# Substitutions in a minibinder against a hotdog-domain protein

The target is an A-factor biosynthesis hotdog domain-containing protein from Gammaproteobacteria.

Target sequence: MNLSENVSEKFQLWTKEFNTAPPPRLDKKLVHKYLAENVFVSRVESLGTEQPDSFISQLAFESNHTFFFEHPLDHVPGLMLIEAGRQATIAISHLFLDVPYECVFIVNKLNTEFNIFAELELPVFLIGTVRNKRYQHGNLYEFQSEGNFIQGEQSIGFMNGIATLYHKSEYQHLRAV

Starting minibinder sequence: GMSYEELTLELNREFLEVVRSQPPEERQRLRRALREIRELVRRLAKASGEEARRLKREIREKARDFLEDLREARRRR

In silico complex, binder last:
């Protein structure tokens, strides 16, 4: 895997910090979770002004999660990686795309492929790019995301999708009887 | 020669190259060894004086043994 120099520097820094003192998980509100043990992202940063729609996320997993490890596994399950990617995307939206916290995210399309097992002992990173942002009345209502999961400077898989954003009142109206 | 941060990055890289091809019992053993070294490094980050010197010696010894294990496991395929 050829990582850009900015990504490689961040990867090395965050891996060194993980080996010394792993970062805490994100605030559960940033990823739309009620229970803290269901938060799988510890931090997210922009890759800078040269790549304003690209972000790096550090993911966090516990092998004692009752749902994802109901069948014992010695690696991170693909569905758990997908959920982490969803959470990272939501956090990016709130932190960097001015999306209000009350918005409801609907995944309209999801393509994913995992080719290499993700080891539990090492951090997994997600390099994500937001594309094709669409606005109505100045409000973001749809975007595409492309994500590459990285461990040990190797791509272990990807997750691409399209999300639609509904403001709370719009969502409530949509789901009314 | 290497700093402890650089050492742990090397251990991570070597581990990832080897672990996926190993039988389950060996994967578990290698994981346990890596965890042990990481815990020592985390303690070292908070240590000073004689405790720090002791931890440095222990980390170097265990890292050397771990790298030898990884290189042997790589040769076995």
């Amino acid at each position: 895997m050829n990582l850009s120099e900015n990504v490689s520097e961040k990867f090395q820094l965050w891996t060194k910090e993980f080996n010394t003192a792993p970062p805490p998980r994100l605030d559960k509100k940033l990823v739309h979770k009620y229970l803290a043990e269901n938060v799988f992202v510890s931090r997210v940063e922009s890759l800078g002004t040269e790549q304003p729609d690209s972000f790096i996320s550090q993911l966090a997993f516990e092998s004692n999660h009752t749902f994802f490890f109901e069948h014992p596994l010695d690696h991170v399950p693909g569905l758990m990686l997908i959920e982490a990617g969803r959470q990272a995307t939501i956090a990016i939206s709130h932190l960097f795309l001015d999306v209000p916290y009350e918005c409801v995210f609907i995944v309209n399309k999801l393509n994913t492929e995992f080719n290499i097992f993700a080891e539990l002992e090492l951090p997994v990173f997600l390099i994500g790019t937001v594309r094709n942002k669409r606005y109505q009345h100045g409000n973001l209502y749809e975007f595409q995301s492309e994500g590459n999961f990285i461990q040990g400077e190797q791509s272990i898989g990807f997750m691409n999708g399209i999300a639609t954003l509904y403001h709370k009142s719009e969502y409530q109206h949509l789901r009314a009887v | 020669g290497m700093s402890y941060e650089e050492l742990t990055l090397e251990l991570n890289r070597e581990f990832l190259e080897v672990v996926r091809s190993q039988p389950p019992e060996e994967r578990q053993r290698l994981r346990r060894a890596l965890r042990e070294i990481r815990e020592l490094v985390r303690r070292l980050a908070k240590a000073s004086g004689e405790e720090a010197r002791r931890l440095k010696r222990e980390i170097r010894e265990k890292a050397r043994d771990f790298l030898e294990d990884l290189r042997e496991a790589r040769r076995r395929r």

All structures here are computed, and every effect on binding is a judgement from the modelled interface, not a measurement.

## R31W

The R31W substitution is predicted to diminish binding relative to the starting design, which remains the running best. R31, in the binder's second helix, forms salt bridges with target D74 and E119, hydrogen-bonds to the D74 backbone and lies against E121. Tryptophan brings a bulky, uncharged ring to these acidic loops, and the mutant cannot be placed reliably on the target, probably because the charge pairing is gone.

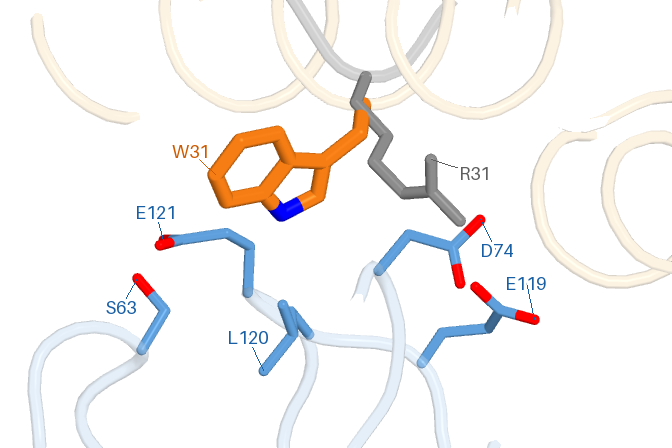
R31W near target D74, E119 and E121, with the old side chain in gray, the new one in orange and target residues in blue. These views use one predicted model apiece and draw its polar contacts as dashes; the discussion ignores those that don't recur across predictions.

## R42K

With R42K, the modelled interface deteriorates. Further along the second helix, binder R42 hydrogen-bonds to the backbone of target F18 and rests against T20 and P22. Lysine keeps the charge, yet the mutant's position is uncertain, suggesting that arginine's reach and flat, hydrogen-bonding guanidinium group matter here.

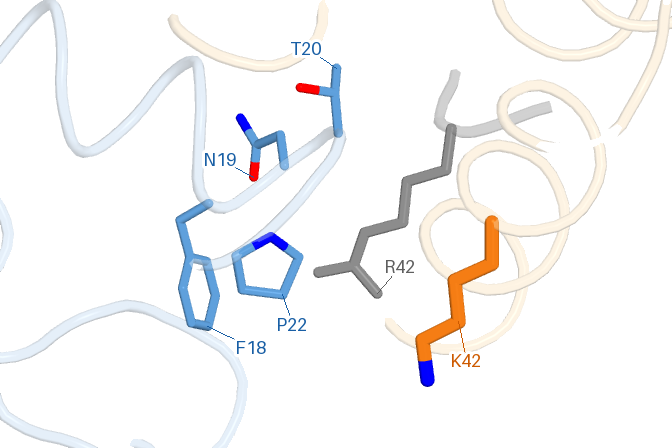
R42K beside target F18, N19, T20 and P22.

## V19F

V19F is predicted to diminish binding sharply. V19, in the binder's first helix, makes a compact contact with target E119. No dependable binding mode emerges with phenylalanine, whose ring may be too large for the space beside this loop.

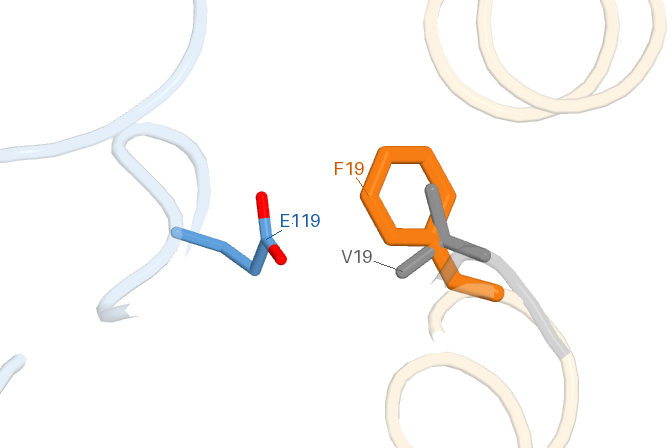
V19F next to target E119.

## E5Q/R35M/A45G

The modelled interface deteriorates greatly with E5Q/R35M/A45G. In the running best, binder E5 lies against target K16, R35 forms a salt bridge with target E121, and A45 touches target T20. The mutant removes the charges at 5 and 35, replaces a helix-favoring alanine with flexible glycine, and has no well-defined placement. This result alone cannot apportion the loss.

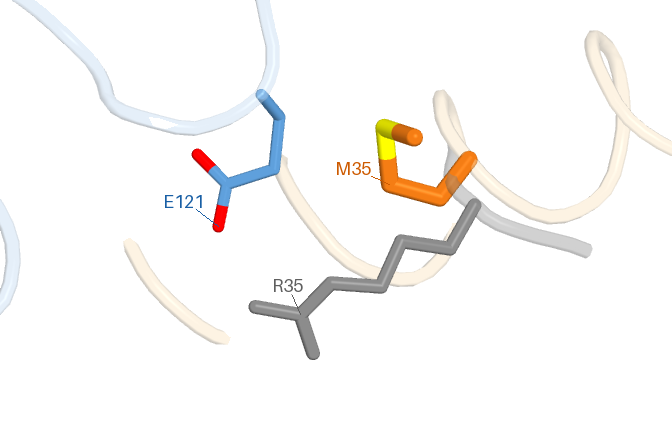
The R35M substitution of this mutant, with target E121.

## R27Y

A steep fall in predicted binding follows R27Y. Binder R27, in the second helix, forms a salt bridge with target D74. Tyrosine can donate a hydrogen bond but offers the aspartate no opposite charge, which plausibly explains why the mutant fails to settle on the target.

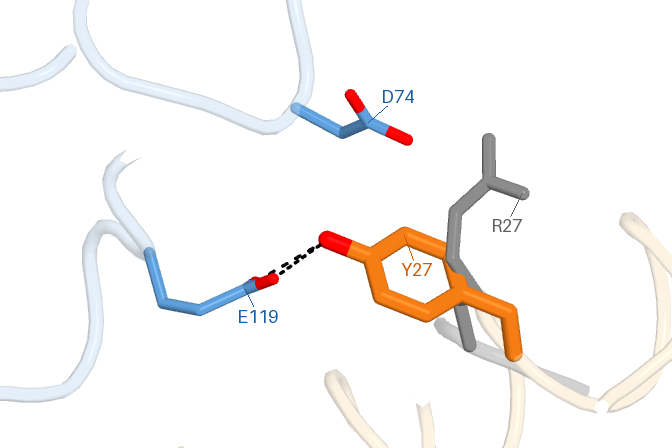
R27Y with target D74 and E119.

## E5M/R20D/R31K

E5M/R20D/R31K is expected to diminish binding severely. Binder R20, in the first helix, normally lies against target I116 and hydrogen-bonds to the F117 backbone; aspartate is much shorter and cannot donate that bond. Lysine at 31 retains the charge facing target D74 and E119 with fewer hydrogen-bonding options, while methionine at 5 removes an acid beside target K16. Any of these could contribute to the mutant's unresolved docking.

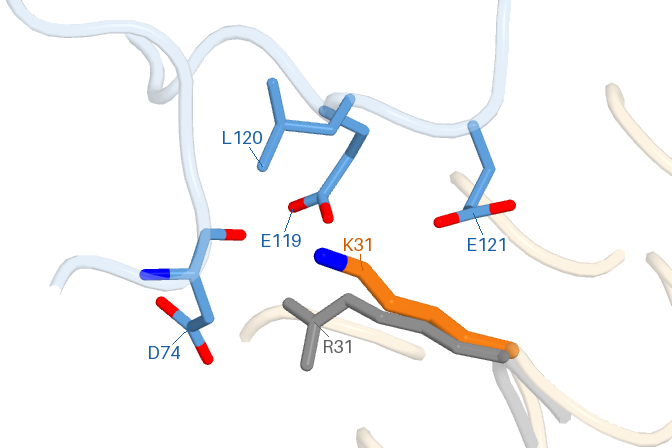
R31K, overlaid on the running best's pose, near target D74, E119, L120 and E121.

## R42P

Under R42P the modelled interface deteriorates, as it does with lysine. Proline cannot reproduce binder R42's hydrogen bond to the target F18 backbone and may also bend the second helix. The mutant's placement is unreliable, again consistent with a need for arginine's long donor side chain.

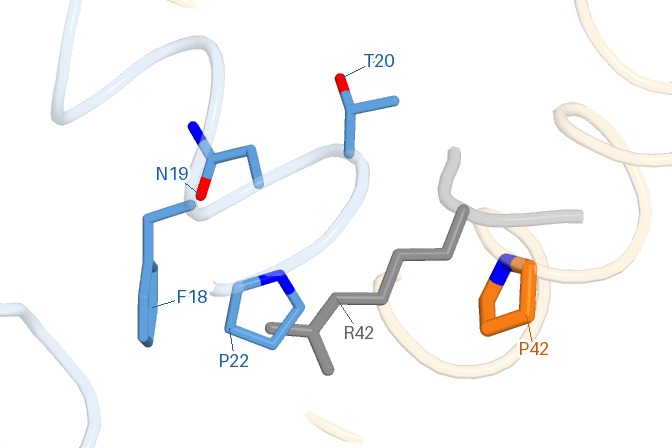
R42P, superposed on the running best's pose, beside target F18, N19, T20 and P22.

## T8A/F15M/R42L

Predicted binding drops heavily for T8A/F15M/R42L. Alanine lacks the hydroxyl with which binder T8 can hydrogen-bond to target N19, methionine replaces the ring that binder F15 sets against target L122, and leucine at 42 has no side-chain donor for the target F18 backbone. No convincing complex forms. The earlier mutants at 42 make R42L a suspect, but its share is not isolated.

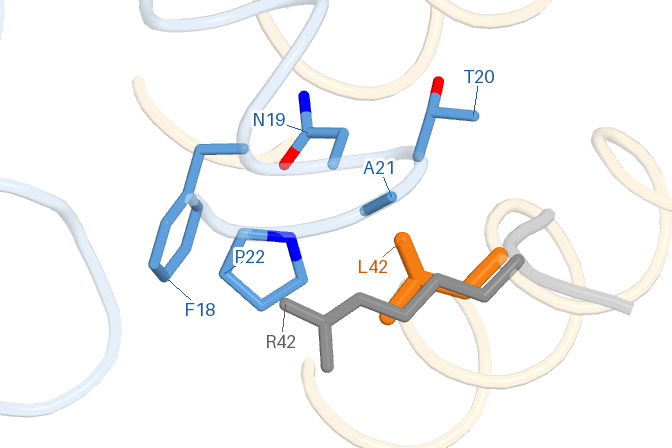
R42L, placed on the running best's pose, with target residues F18 through P22.

## N12D/R20E/R35N

With N12D/R20E/R35N, the modelled interface deteriorates markedly. Binder N12 touches target L122, R20 bonds to the target F117 backbone, and R35 pairs with target E121. Replacing them adds two acids and removes two bases opposite an acidic surface. Repulsion is a reasonable explanation for the lack of a settled pose, though the three effects cannot be separated.

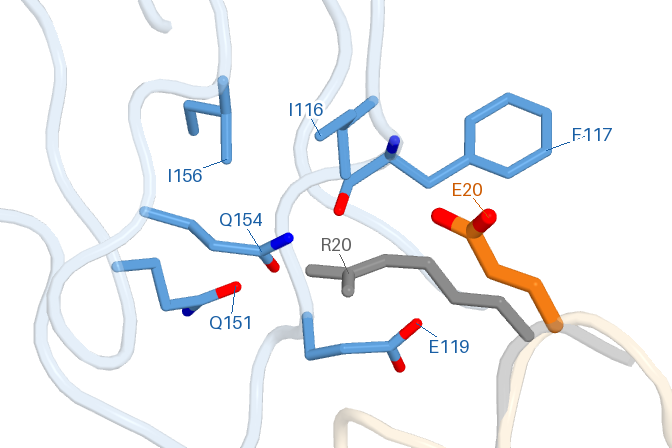
R20E, overlaid on the running best's pose, near target I116, F117, E119 and Q151.

## R35M

On its own, R35M is predicted to boost binding greatly, and the mutant becomes the running best. Methionine gives up the salt bridge with target E121 but still lies against that residue. Elsewhere, binder R20 gains a salt bridge with target E119 and binder R38 now rests against E121, while binder R31 loses its salt bridge with target D74 and its packing against D74 and E121.

Position 35 sits between R31 and R38 on one helical face, so a long neutral side chain may relieve crowding of positive charge while preserving surface contact. The result also suggests that the loss with E5Q/R35M/A45G arises from E5Q, A45G or the combination.

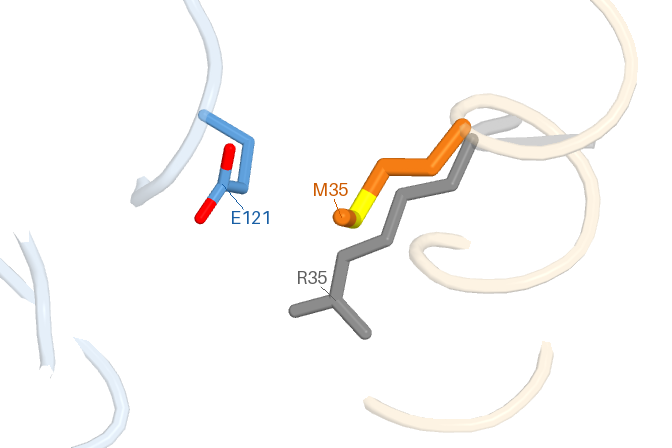
R35M against target E121.

## R71E

Adding R71E leaves predicted binding essentially unchanged, so the R35M design remains the running best. Position 71 is in the binder's third helix, and neither arginine nor glutamate there makes a lasting target contact. The salt bridge between binder R20 and target E119 disappears without evident cost.

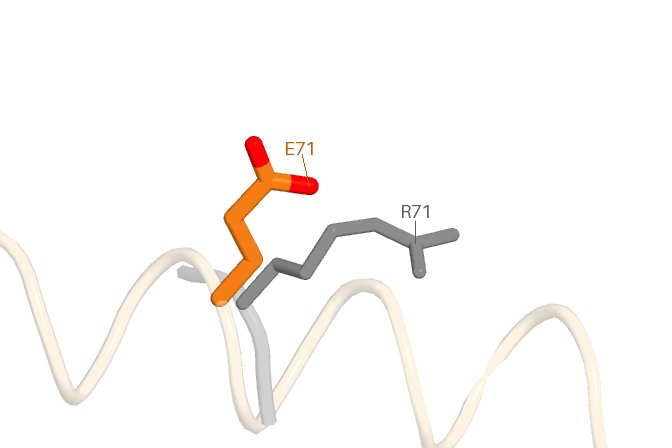
R71E, with no target residue close enough to be drawn.

## L11G/E14R/R71E

The modelled interface improves substantially with L11G/E14R/R71E, and all three substitutions join R35M in the running best. None of these positions contacts the target consistently, before or after. Instead, the hydrogen bond to target N19 passes from binder T8 to N12, binder L9 loses contact with target Q12, and binder R31 regains its packing and salt bridge with target D74.

Since R71E alone is neutral, the gain probably involves L11G, E14R or their combination with it. Glycine might let the first helix settle differently, and E14R makes it less negative, but the contacts do not establish a cause.

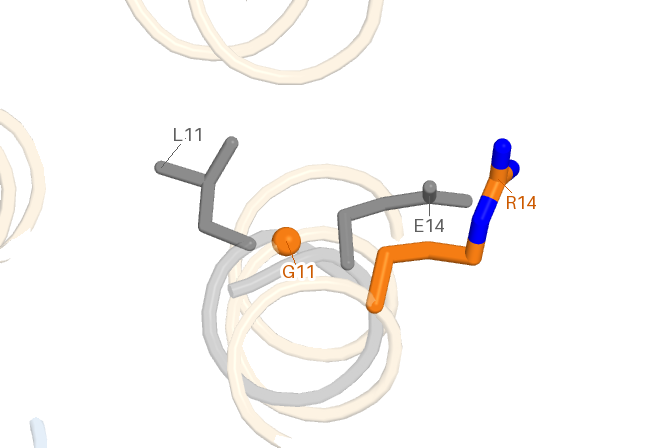
L11G and E14R, with no target residue near enough to be shown.

## N12Y/L16Y/R20L

N12Y/L16Y/R20L is predicted to diminish binding drastically. In the running best, binder N12 hydrogen-bonds to target N19, and binder L16 fits against target E119, L122 and Q151. Binder R20 pairs with target E119 and hydrogen-bonds to Q151 and the F117 backbone. The tyrosines may overfill this face of the first helix, and leucine can make none of R20's polar contacts. The mutant has no trustworthy placement, and no single substitution can be blamed.

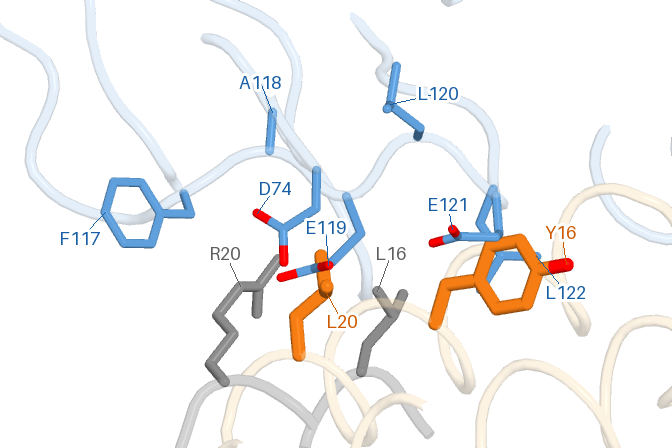
R20L and L16Y, laid on the running best's pose, with target D74 and residues F117 through L122.

## V41H

The modelled interface holds about steady with V41H, which is not carried forward. Histidine in the binder's second helix touches target N19 as valine does, and binder L34 gains a contact with target L122. The site appears to have room for a larger, more polar side chain without rewarding it.

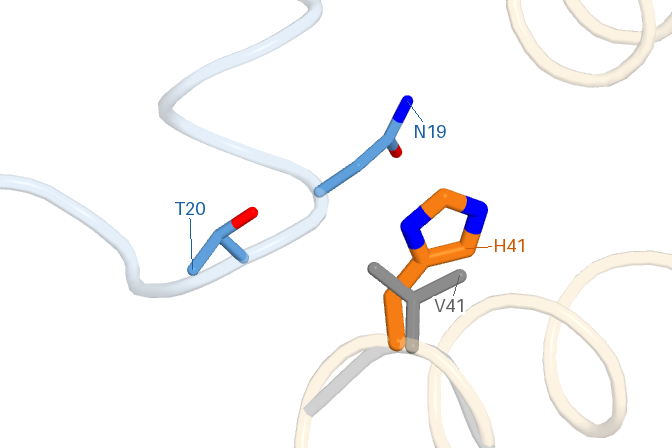
V41H beside target N19 and T20.

## L9K/R31A/V41L

A large loss of predicted binding accompanies L9K/R31A/V41L. Binder L9 rests against target T15 and K16, so lysine there puts like charges close together. Alanine at 31 cannot form the salt bridges to target D74, E119 and E121, while leucine at 41 enlarges a side chain facing target N19. The mutant's docking is indeterminate. Given the results with R31W and V41H, R31A is a likelier contributor than V41L, although L9K may also matter.

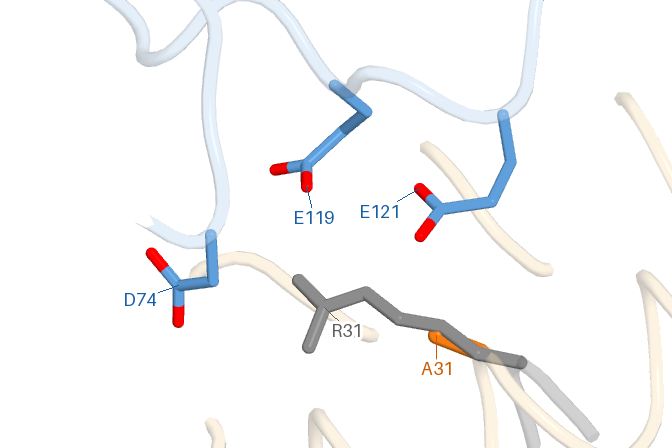
R31A with target D74, E119 and E121.

## The resulting design

The best design overall carries L11G/E14R/R35M/R71E. Its modelled interface is well defined and greatly improved over the start.

Final sequence: GMSYEELTLEGNRRFLEVVRSQPPEERQRLRRALMEIRELVRRLAKASGEEARRLKREIREKARDFLEDLEEARRRR

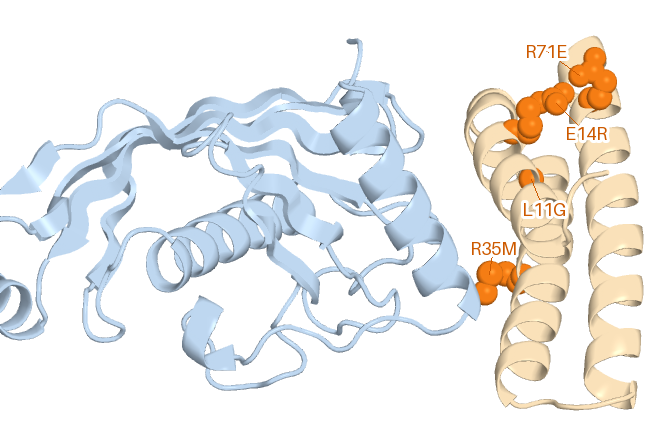
The whole final complex, with the target in pale blue, the binder in pale orange and side chains that differ from the start as orange spheres.

## What the target wants from a binder

The predictions favor arginines facing the target's acidic loops: binder R27 at D74, R31 among D74, E119 and E121, and R20 at E119, Q151 and the F117 backbone. Single substitutions support R27 and R31, whereas R20 is altered only in combinations. Binder R42, which bonds to the backbone of target F18 and N19, is not matched even by lysine. Binder R38 links target F18, N19 and E121 but is untested.

Not every salt bridge is worth keeping, since position 35 does much better with methionine against target E121. Along the binder's first helix, the favored design keeps E5 and L9 near target K16, N12 bonded to target N19, F15 and L16 against target L122, and a small hydrophobic residue at 19. Binder position 41 accepts valine or histidine, and positions without target contacts, such as 11 and 14, deserve attention too.

The predictions argue against aromatic replacements at binder positions 19, 27 and 31, against losing arginine at 42 and, less conclusively, against acids at 12 and 20 or added bulk at 12 and 16.